# Substitutions in an antibody Fv against a DUF2116 family protein

The target is a DUF2116 family Zn-ribbon domain-containing protein from Bacteroidota: MVNIKKMDRKRCIECTEPIYGRSDKKFCNDSCRNAYNNKLNSTNYNILRDINNHLRRNRRILQELLGEEKMTKVKRHKLMKFGYSFQYHTHNLTTAKGHDYTFCYEYGFLEIEEDLFLIVKSKDKKEQPKEKNIAIEKNGEQEPH

The starting binder is an antibody Fv: VH: QVQLQESGPGLVKPSETLSLTCTVSGFSVSSDAGHWVRQAPGKGLEWLGVIDRDGDTYYNTPFTSRLTISVDTSKNQFSLKLSSVTAADTAVYYCARLDTIKGAHWGQGTLVTVSS VL: EIVLTQSPDFQSVTPKEKVTITCRASQSVGLMLHWYQQKPDQSPKLLIKHADVLASGIPSRFSGSGSGTDFTLTINSLEAEDAATYYCQQDVDDVYTFGQGTKLEIK

Predicted starting complex, target first:
Amino acid sequence: MVNIKKMDRKRCIECTEPIYGRSDKKFCNDSCRNAYNNKLNSTNYNILRDINNHLRRNRRILQELLGEEKMTKVKRHKLMKFGYSFQYHTHNLTTAKGHDYTFCYEYGFLEIEEDLFLIVKSKDKKEQPKEKNIAIEKNGEQEPH
Amino acid sequence: QVQLQESGPGLVKPSETLSLTCTVSGFSVSSDAGHWVRQAPGKGLEWLGVIDRDGDTYYNTPFTSRLTISVDTSKNQFSLKLSSVTAADTAVYYCARLDTIKGAHWGQGTLVTVSS
Amino acid sequence: EIVLTQSPDFQSVTPKEKVTITCRASQSVGLMLHWYQQKPDQSPKLLIKHADVLASGIPSRFSGSGSGTDFTLTINSLEAEDAATYYCQQDVDDVYTFGQGTKLEIK
């Protein structure tokens, strides 16, 4: 078999065999192109899936720790024990009082002392959080008329 | 180290304006809220008002028509003006940072007497 | 406006005994209820924050409890230096309020 012609020709990006045909051809055939694109898409999808899984896990941990309460205090070590990942959040908000909340979707926390967090739920996903909108329990205050 | 210090006249005549200044160190008045609280002799603490880091003011209801709180960021100071004073305004006046996350810090207080 | 009502206004207490002071809010403040101690001729001192968290340097005989509208300050074994006036304070809204105060005296 004469390899000189194969050494001079472009090689398929996927299977590394010589390509025959038009000079702009990057793949042997549609099967090799699809395999390459599927690998690329799968890698990108895995990165997105991993990030989203961290965010959803963090949200679930905050939801579980808060339970039915309007707000609760937890230590850092308990968040870490539940598997909370401090590197992932959806957004941060600084209130007019200068308090920096970190949110995973509608659940968030504020560090109120070293290694002590106040867990809260946003009352309205469409509004920017204010201190009074984040953590106020309103016993009977919503009486209509 | 956070410190707040009240300054101003200790004697004010009735119907005039009580004016006090709080000089702050250890934090910037542009990054934290500044509060005023007073205490009449033998009485409890009465919160007067606040100027927040955005420059918005909120006043205790009885004082909304007479009280002005302002800030001077270049001097790291915030100030109180209470107009039309009477003997009922005689009190020790405190400036404070009332933030339990960043720290609660009070000035030493200054007595202001309203008297002819 | 949130009104804080303390009980009792005054209490004379024997050293080593347990003291309980209550604070009731006119509407829920969540956990945004704090306790101050003020000794004669001194500035107020933060004692307990967020209902039950001791401030730095506060002795463990002090404790707090409650949420929403009903809160309690407890001194488990009263010491002579605890003679002071105690105030609850809320900061859930832009307008802060203090309770009227509870004066503790040593018998």
């Amino acid at each position: 078999m004469v390899n000189i012609k194969k050494m001079d020709r472009k090689r398929c990006i996927e299977c590394t065999e010589p390509i025959y045909g038009r000079s702009d051809k990057k793949f042997c055939n549609d099967s090799c192109r699809n395999a390459y694109n599927n690998k690329l898409n799968s890698t990108n999808y895995n990165i997105l899936r991993d990030i989203n899984n961290h965010l959803r896990r963090n949200r679930r941990i905050l939801q579980e720790l808060l339970g039915e309460e309007k707000m609760t205090k937890v230590k850092r070590h308990k968040l870490m024990k539940f598997g909370y990942s401090f590197q992932y959040h959806t957004h941060n908000l600084t209130t007019a009082k200068g308090h920096d909340y970190t949110f995973c979707y509608e659940y968030g926390f504020l560090e109120i002392e070293e290694d002590l967090f106040l867990i809260v739920k946003s009352k309205d996903k469409k509004e920017q959080p204010k201190e009074k909108n984040i953590a106020i329990e309103k016993n009977g205050e919503q009486e209509p008329h | 180290q956070v410190q707040l210090q009240e300054s101003g006249p200790g004697l004010v005549k009735p119907s005039e304006t009580l004016s006090l200044t709080c000089t702050v160190s250890g934090f910037s008045v542009s990054s934290d809220a500044g509060h005023w609280v007073r205490q009449a002799p033998g009485k409890g603490l009465e919160w007067l008002g606040v100027i927040d880091r955005d420059g918005d003011t909120y006043y205790n209801t009885p004082f909304t028509s007479r009280l002005t709180i302002s800030v001077d960021t270049s001097k790291n100071q915030f100030s109180l003006k209470l107009s039309s004073v009477t003997a009922a305004d005689t009190a020790v006046y405190y400036c404070a940072r009332l933030d339990t996350i960043k720290g609660a810090h009070w000035g030493q207080g200054t007595l202001v007497t309203v008297s002819s | 406006e949130i009104v804080l009502t303390q009980s009792p206004d005054f209490q004379s207490v024997t050293p080593k005994e347990k003291v309980t002071i209550t604070c009731r809010a006119s509407q829920s403040v969540g956990l945004m209820l704090h306790w101050y101690q003020q000794k004669p001729d001194q500035s107020p001192k933060l004692l307990i924050k967020h209902a039950d968290v001791l401030a730095s340097g506060i002795p463990s005989r002090f404790s707090g409890s409650g949420s929403g509208t009903d809160f309690t300050l407890t001194i488990n074994s009263l010491e002579a230096e605890d003679a002071a006036t105690y105030y609850c304070q809320q900061d859930v809204d832009d307008v802060y309020t203090f309770g009227q105060g509870t004066k503790l005296e040593i018998k």

Every structure and outcome here comes from computational prediction, and none has been measured. H: and L: mark the binder's heavy and light chains, target residues carry no prefix, and numbering runs sequentially along each chain.

The site combines strands and loops, mixing nonpolar side chains (Met71, Leu110, Ile112) with charged ones (Lys73, Lys97, Glu113). Initially, the heavy chain meets Ala96, Gly98, His99, Leu110 and Ile112, while the light chain's partners include Met71, Lys73, Lys97 and Glu113. Each step modifies the best design so far, called the template.

## Step 1: H:p.Arg53Thr/L:p.Val92Glu

This pair ranks worse than the starting design, which remains the template. H:Arg53 in CDR-H2 rests against Ala96 and Gly98, and L:Val92 in CDR-L3 against Ile136. The variant cannot be placed reliably. Shortening the arginine or putting a charge beside Ile136 could each be responsible.

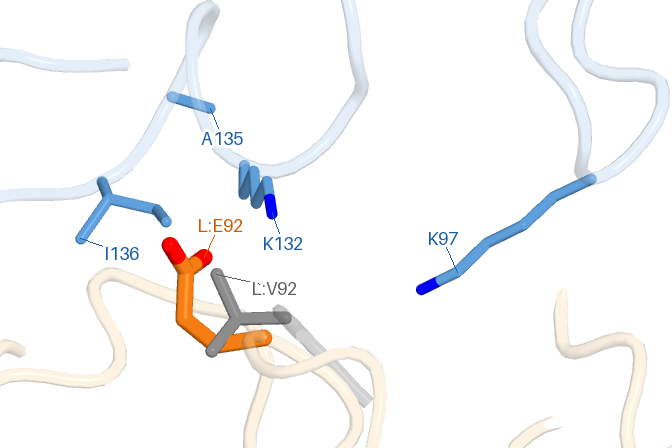
L:p.Val92Glu on the earlier pose, with the old side chain gray, the new one orange, and target residues Lys97, Lys132, Ala135 and Ile136 blue. Here and below, any dashes link polar atoms that lie close in one sampled model; a bond that most other predictions lack is treated as absent in the text.

## Step 2: L:p.Gly30Glu

Glutamate at this CDR-L1 position ranks better and enters the template. Where glycine only grazes Met71, glutamate lies against Lys70 and Met71 and forms a salt bridge with Lys126. Its reach and charge plausibly suit these lysine-bearing loops. The pose also shifts: H:Asp54 pairs with Lys130, L:Leu31 meets Thr72, and L:Met32 meets Met71, so the benefit may be distributed.

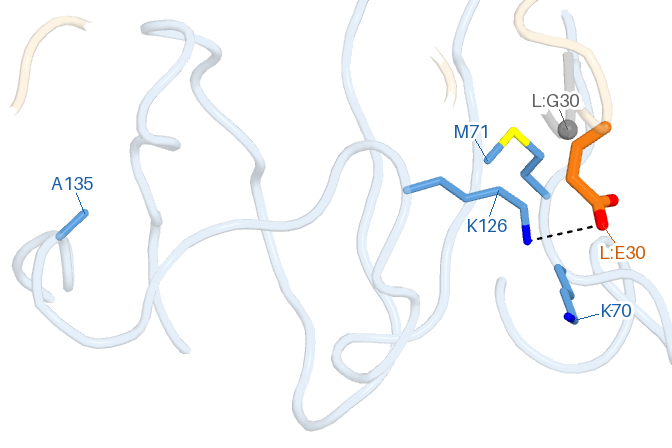
L:p.Gly30Glu with target Lys70, Met71 and Lys126.

## Step 3: L:p.Met32Tyr

The tyrosine variant scores far below the template and is dropped. L:Met32 in CDR-L1 offers Met71 a flexible, nonpolar partner. A rigid ring may fit poorly there, although no dependable pose is available to show it.

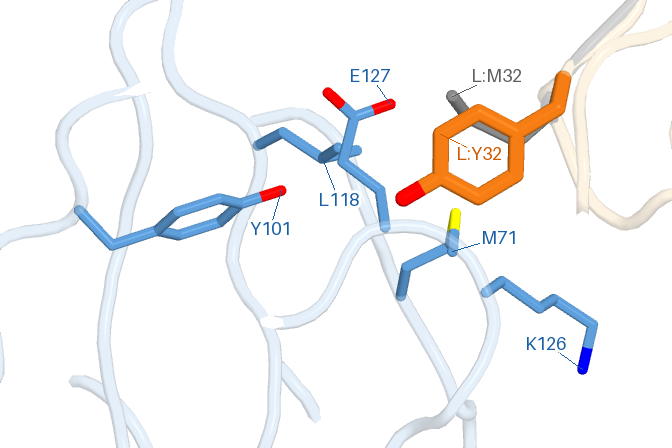
L:p.Met32Tyr on the earlier pose, with target Met71, Tyr101 and Leu118.

## Step 4: H:p.Asp32Thr/H:p.Ile101Val

Together these are expected to give a stronger binder, and both are kept. In CDR-H1, H:Asp32 has no lasting contact, whereas threonine brushes Lys97. In CDR-H3, valine retains isoleucine's contacts with His99 and Ile112 but loses Leu110. Meanwhile, H:Arg53 gains a hydrogen bond to the Thr95 backbone and a backbone-to-backbone bond with Ala96. The heavy chain may be seating better, but neither substitution can be credited alone.

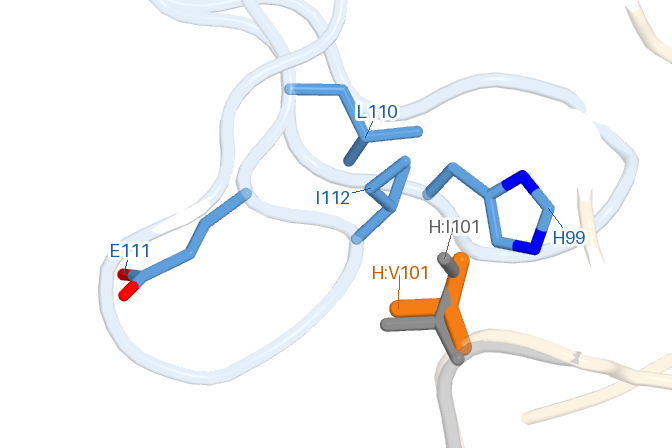
H:p.Ile101Val on the new pose, with target His99, Leu110 and Ile112.

## Step 5: H:p.Asp54Asn

Asparagine scores above aspartate here and is carried forward. By now H:Asp54 in CDR-H2 only skims Ala96 and Lys130, and its neutral replacement similarly skims Ala96 and Gln128. These faint contacts explain little. The gain may lie elsewhere, as H:Tyr58 hydrogen-bonds to Lys130 and H:Val101 reaches Leu110.

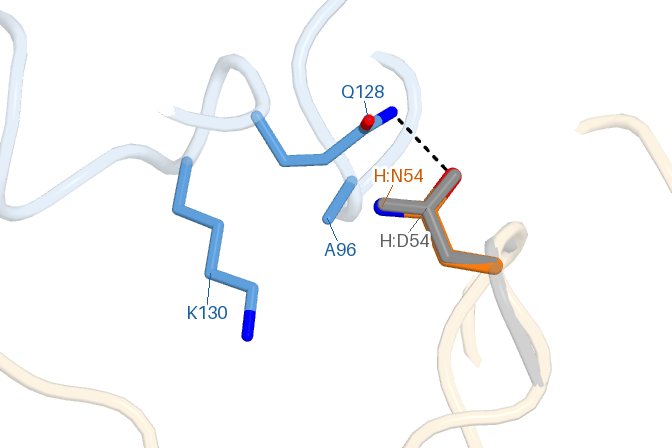
H:p.Asp54Asn on the new pose, with target Ala96, Gln128 and Lys130.

## Step 6: H:p.Asp56Tyr/L:p.Glu30Met

Replacing both acids ranks far worse, so the template stands. H:Asp56 in CDR-H2 forms a salt bridge with Lys130, while L:Glu30 now forms one with Lys70 and still touches Met71. The variant has no convincing pose. Losing attraction to the lysines is a likely cause, though each substitution's share is unknown.

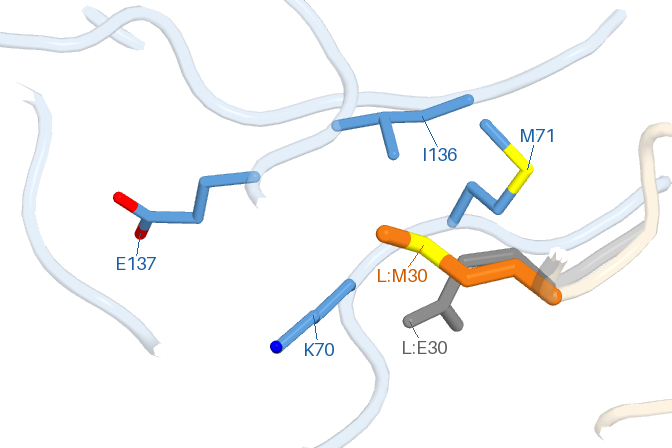
L:p.Glu30Met on the earlier pose, with target Lys70 and Met71.

## Step 7: L:p.Leu31His/L:p.Lys49Leu

A much weaker binder is predicted, and neither change is kept. L:Leu31 in CDR-L1 lies across Met71, Thr72 and Lys73. The framework residue L:Lys49 hydrogen-bonds to the Ile112 backbone and rests against Glu113, forming a salt bridge. Histidine makes the first position more polar, and leucine removes the second's charged amine. Either could explain why the variant's placement is uncertain.

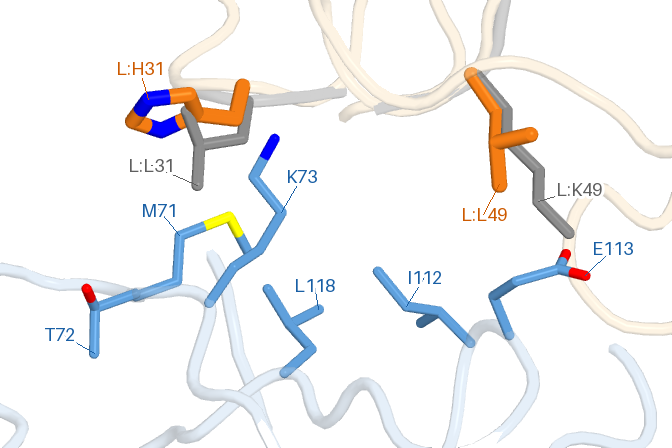
L:p.Leu31His/L:p.Lys49Leu on the earlier pose, with target Met71, Thr72, Lys73, Ile112 and Glu113.

## Step 8: L:p.Leu31Trp

Tryptophan scores far below the template, which keeps its leucine. The large ring still contacts Met71 and Lys73 but loses Thr72. This suggests that fitting the strand's shape matters more than adding hydrophobic surface, although the lost contact may not explain the whole drop.

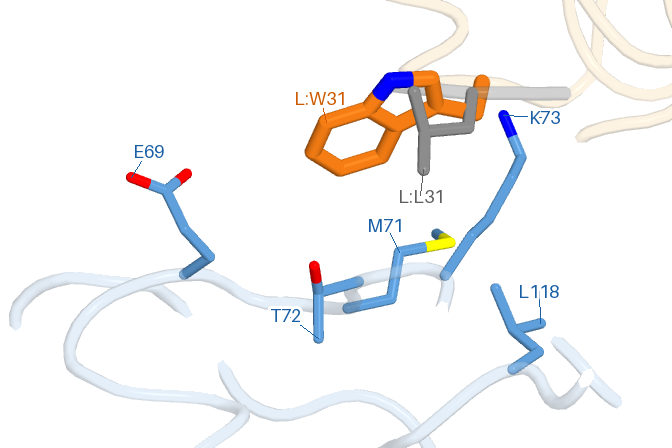
L:p.Leu31Trp with target Met71, Thr72 and Lys73.

## Step 9: L:p.Asp52Thr

This CDR-L2 substitution ranks far worse and is discarded. L:Asp52 forms a salt bridge with Lys73, whereas the threonine variant yields no trustworthy complex. A neutral hydroxyl apparently cannot stand in for the carboxylate.

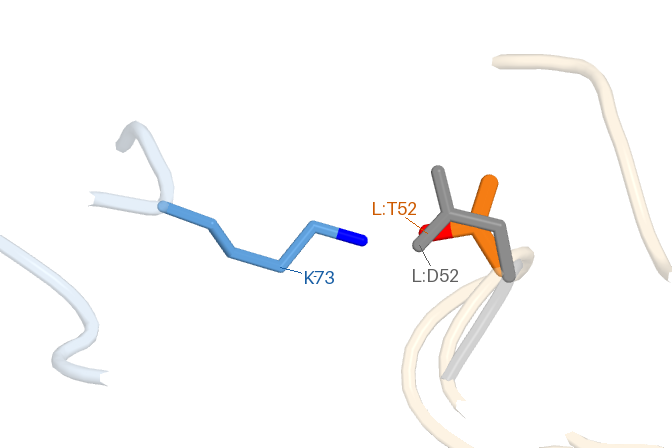
L:p.Asp52Thr on the earlier pose, with target Lys73.

## Step 10: H:p.Arg53Asp/L:p.Tyr96Trp

The double variant is expected to bind much more weakly and is set aside. In the template, H:Arg53 bonds to the backbone at Thr95 and Ala96, and L:Tyr96 in CDR-L3 leans on Lys97. The variant's contacts cannot be assigned. A short acid might unsettle CDR-H2, or a larger ring might crowd Lys97. As in step 1, the arginine's role is not isolated.

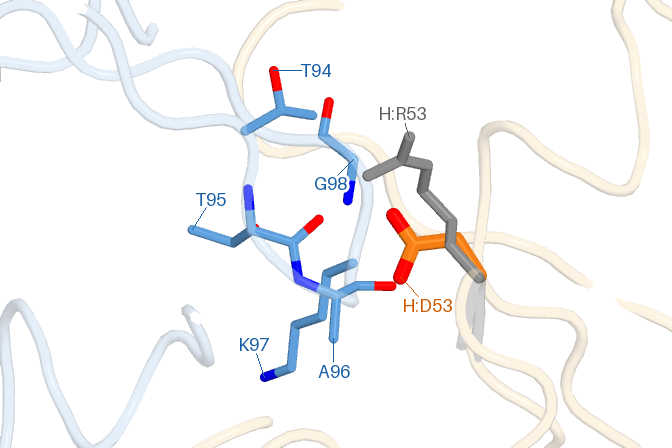
H:p.Arg53Asp on the earlier pose, with target Thr94 through Gly98.

## Step 11: L:p.Lys49Asn

With asparagine, the design ranks far worse, so lysine stays. No reliable pose emerges. Shorter and uncharged, asparagine cannot form the Glu113 salt bridge and may not reach the Ile112 backbone. Unlike step 7, this step shows that the framework position matters by itself.

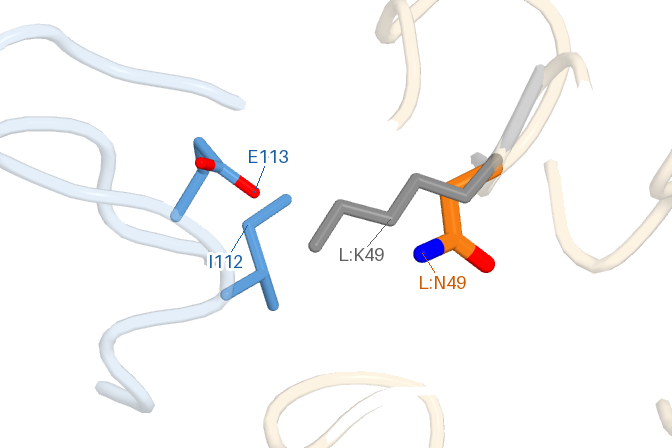
L:p.Lys49Asn on the earlier pose, with target Ile112 and Glu113.

## Step 12: H:p.Asp99Ser

Serine in CDR-H3 scores far below the template and is not retained. H:Asp99 both touches and hydrogen-bonds to the target's His99, while the variant finds no assured placement. Serine can also form hydrogen bonds, so aspartate's reach or charge is probably what counts.

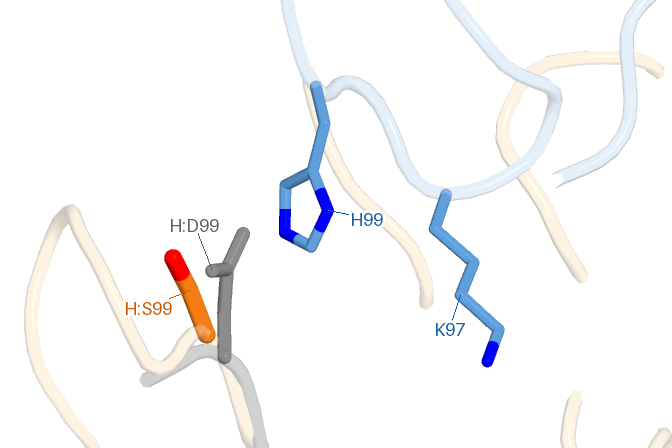
H:p.Asp99Ser on the earlier pose, with target Lys97 and His99.

## Step 13: L:p.Asp52Gly

Glycine is predicted to weaken binding greatly, leaving the template unchanged. It removes the acid that pairs with Lys73, and the pose becomes uncertain. Glycine may also loosen the loop, but lost charge is the simplest explanation covering both it and threonine.

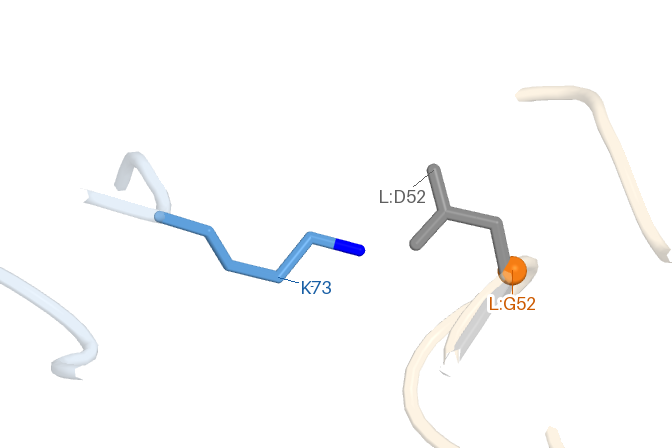
L:p.Asp52Gly on the earlier pose, with target Lys73.

## Step 14: H:p.Gly34Leu/L:p.Val92Ile

This pair ranks better and becomes the template. Neither H:Gly34 in CDR-H1 nor its leucine replacement holds a steady target contact. L:Val92 has none by this stage either, and isoleucine only brushes Met71. The contacts do not explain the gain; improved packing within the Fv is one possibility.

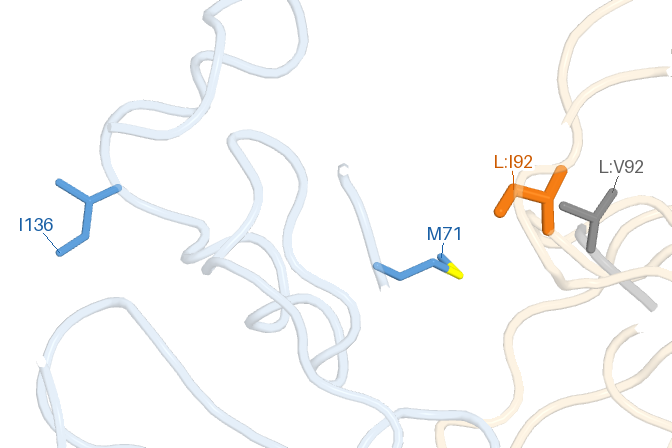
L:p.Val92Ile with target Met71 and Ile136.

## Step 15: H:p.Val101Ser

The serine variant ranks far worse, and valine stays. H:Val101 sits against His99 and Ile112, whereas serine contacts only Leu110. Packing also disappears between H:Asp99 and His99 and between L:Leu31 and Lys73. New hydrogen bonds from H:Thr32 and H:Ala33 to the Lys97 backbone, and a contact between H:Arg53 and Thr94, do not compensate. Since isoleucine and valine both cover His99 and Ile112, this position seems to need a nonpolar side chain.

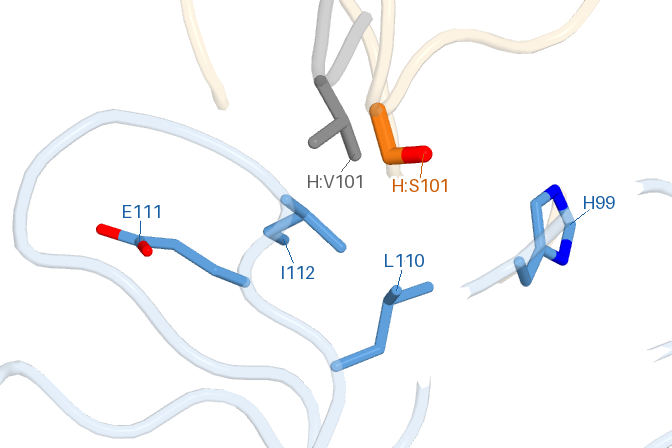
H:p.Val101Ser with target His99, Leu110 and Ile112.

## The resulting design

The best design comes from step 14 and ranks far better than the start. It carries H:p.Asp32Thr/H:p.Gly34Leu/H:p.Asp54Asn/H:p.Ile101Val and L:p.Gly30Glu/L:p.Val92Ile.

Its sequence is: VH: QVQLQESGPGLVKPSETLSLTCTVSGFSVSSTALHWVRQAPGKGLEWLGVIDRNGDTYYNTPFTSRLTISVDTSKNQFSLKLSSVTAADTAVYYCARLDTVKGAHWGQGTLVTVSS VL: EIVLTQSPDFQSVTPKEKVTITCRASQSVELMLHWYQQKPDQSPKLLIKHADVLASGIPSRFSGSGSGTDFTLTINSLEAEDAATYYCQQDIDDVYTFGQGTKLEIK

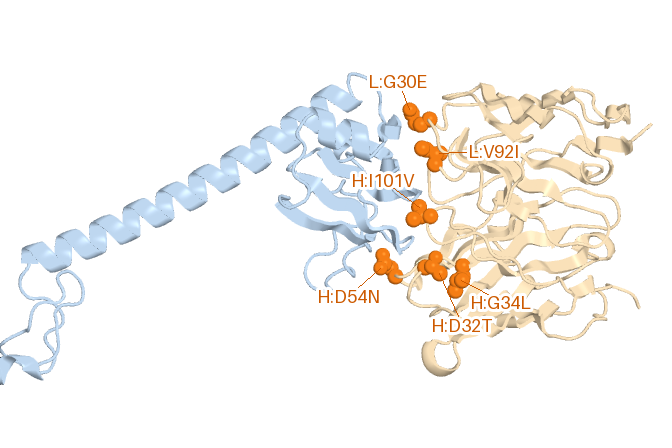
The whole final complex, with the target pale blue, the binder pale orange and side chains that differ from the start as orange spheres.

## What this target wants from a binder

The predictions favor specific polar partners around compact nonpolar packing. Single substitutions support an acid at L:Asp52 facing Lys73, a long basic side chain at L:Lys49 reaching Glu113 and the Ile112 backbone, and H:Asp99 against His99. They also favor glutamate over glycine at L:Glu30, beside Lys70 and Met71.

For packing, they prefer L:Leu31 across Met71 to Lys73, L:Met32 against Met71, and H:Val101 against His99 and Ile112. H:Arg53 along Thr95 and Ala96, and L:Tyr96 against Lys97, also look worth preserving, as does H:Asp56, though their evidence comes from paired substitutions.

The predictions disfavor neutralizing the partners of Lys73 and Glu113, replacing L:Leu31 or L:Met32 with bulky aromatics, and trimming the CDR-H3 contacts with His99 to serine.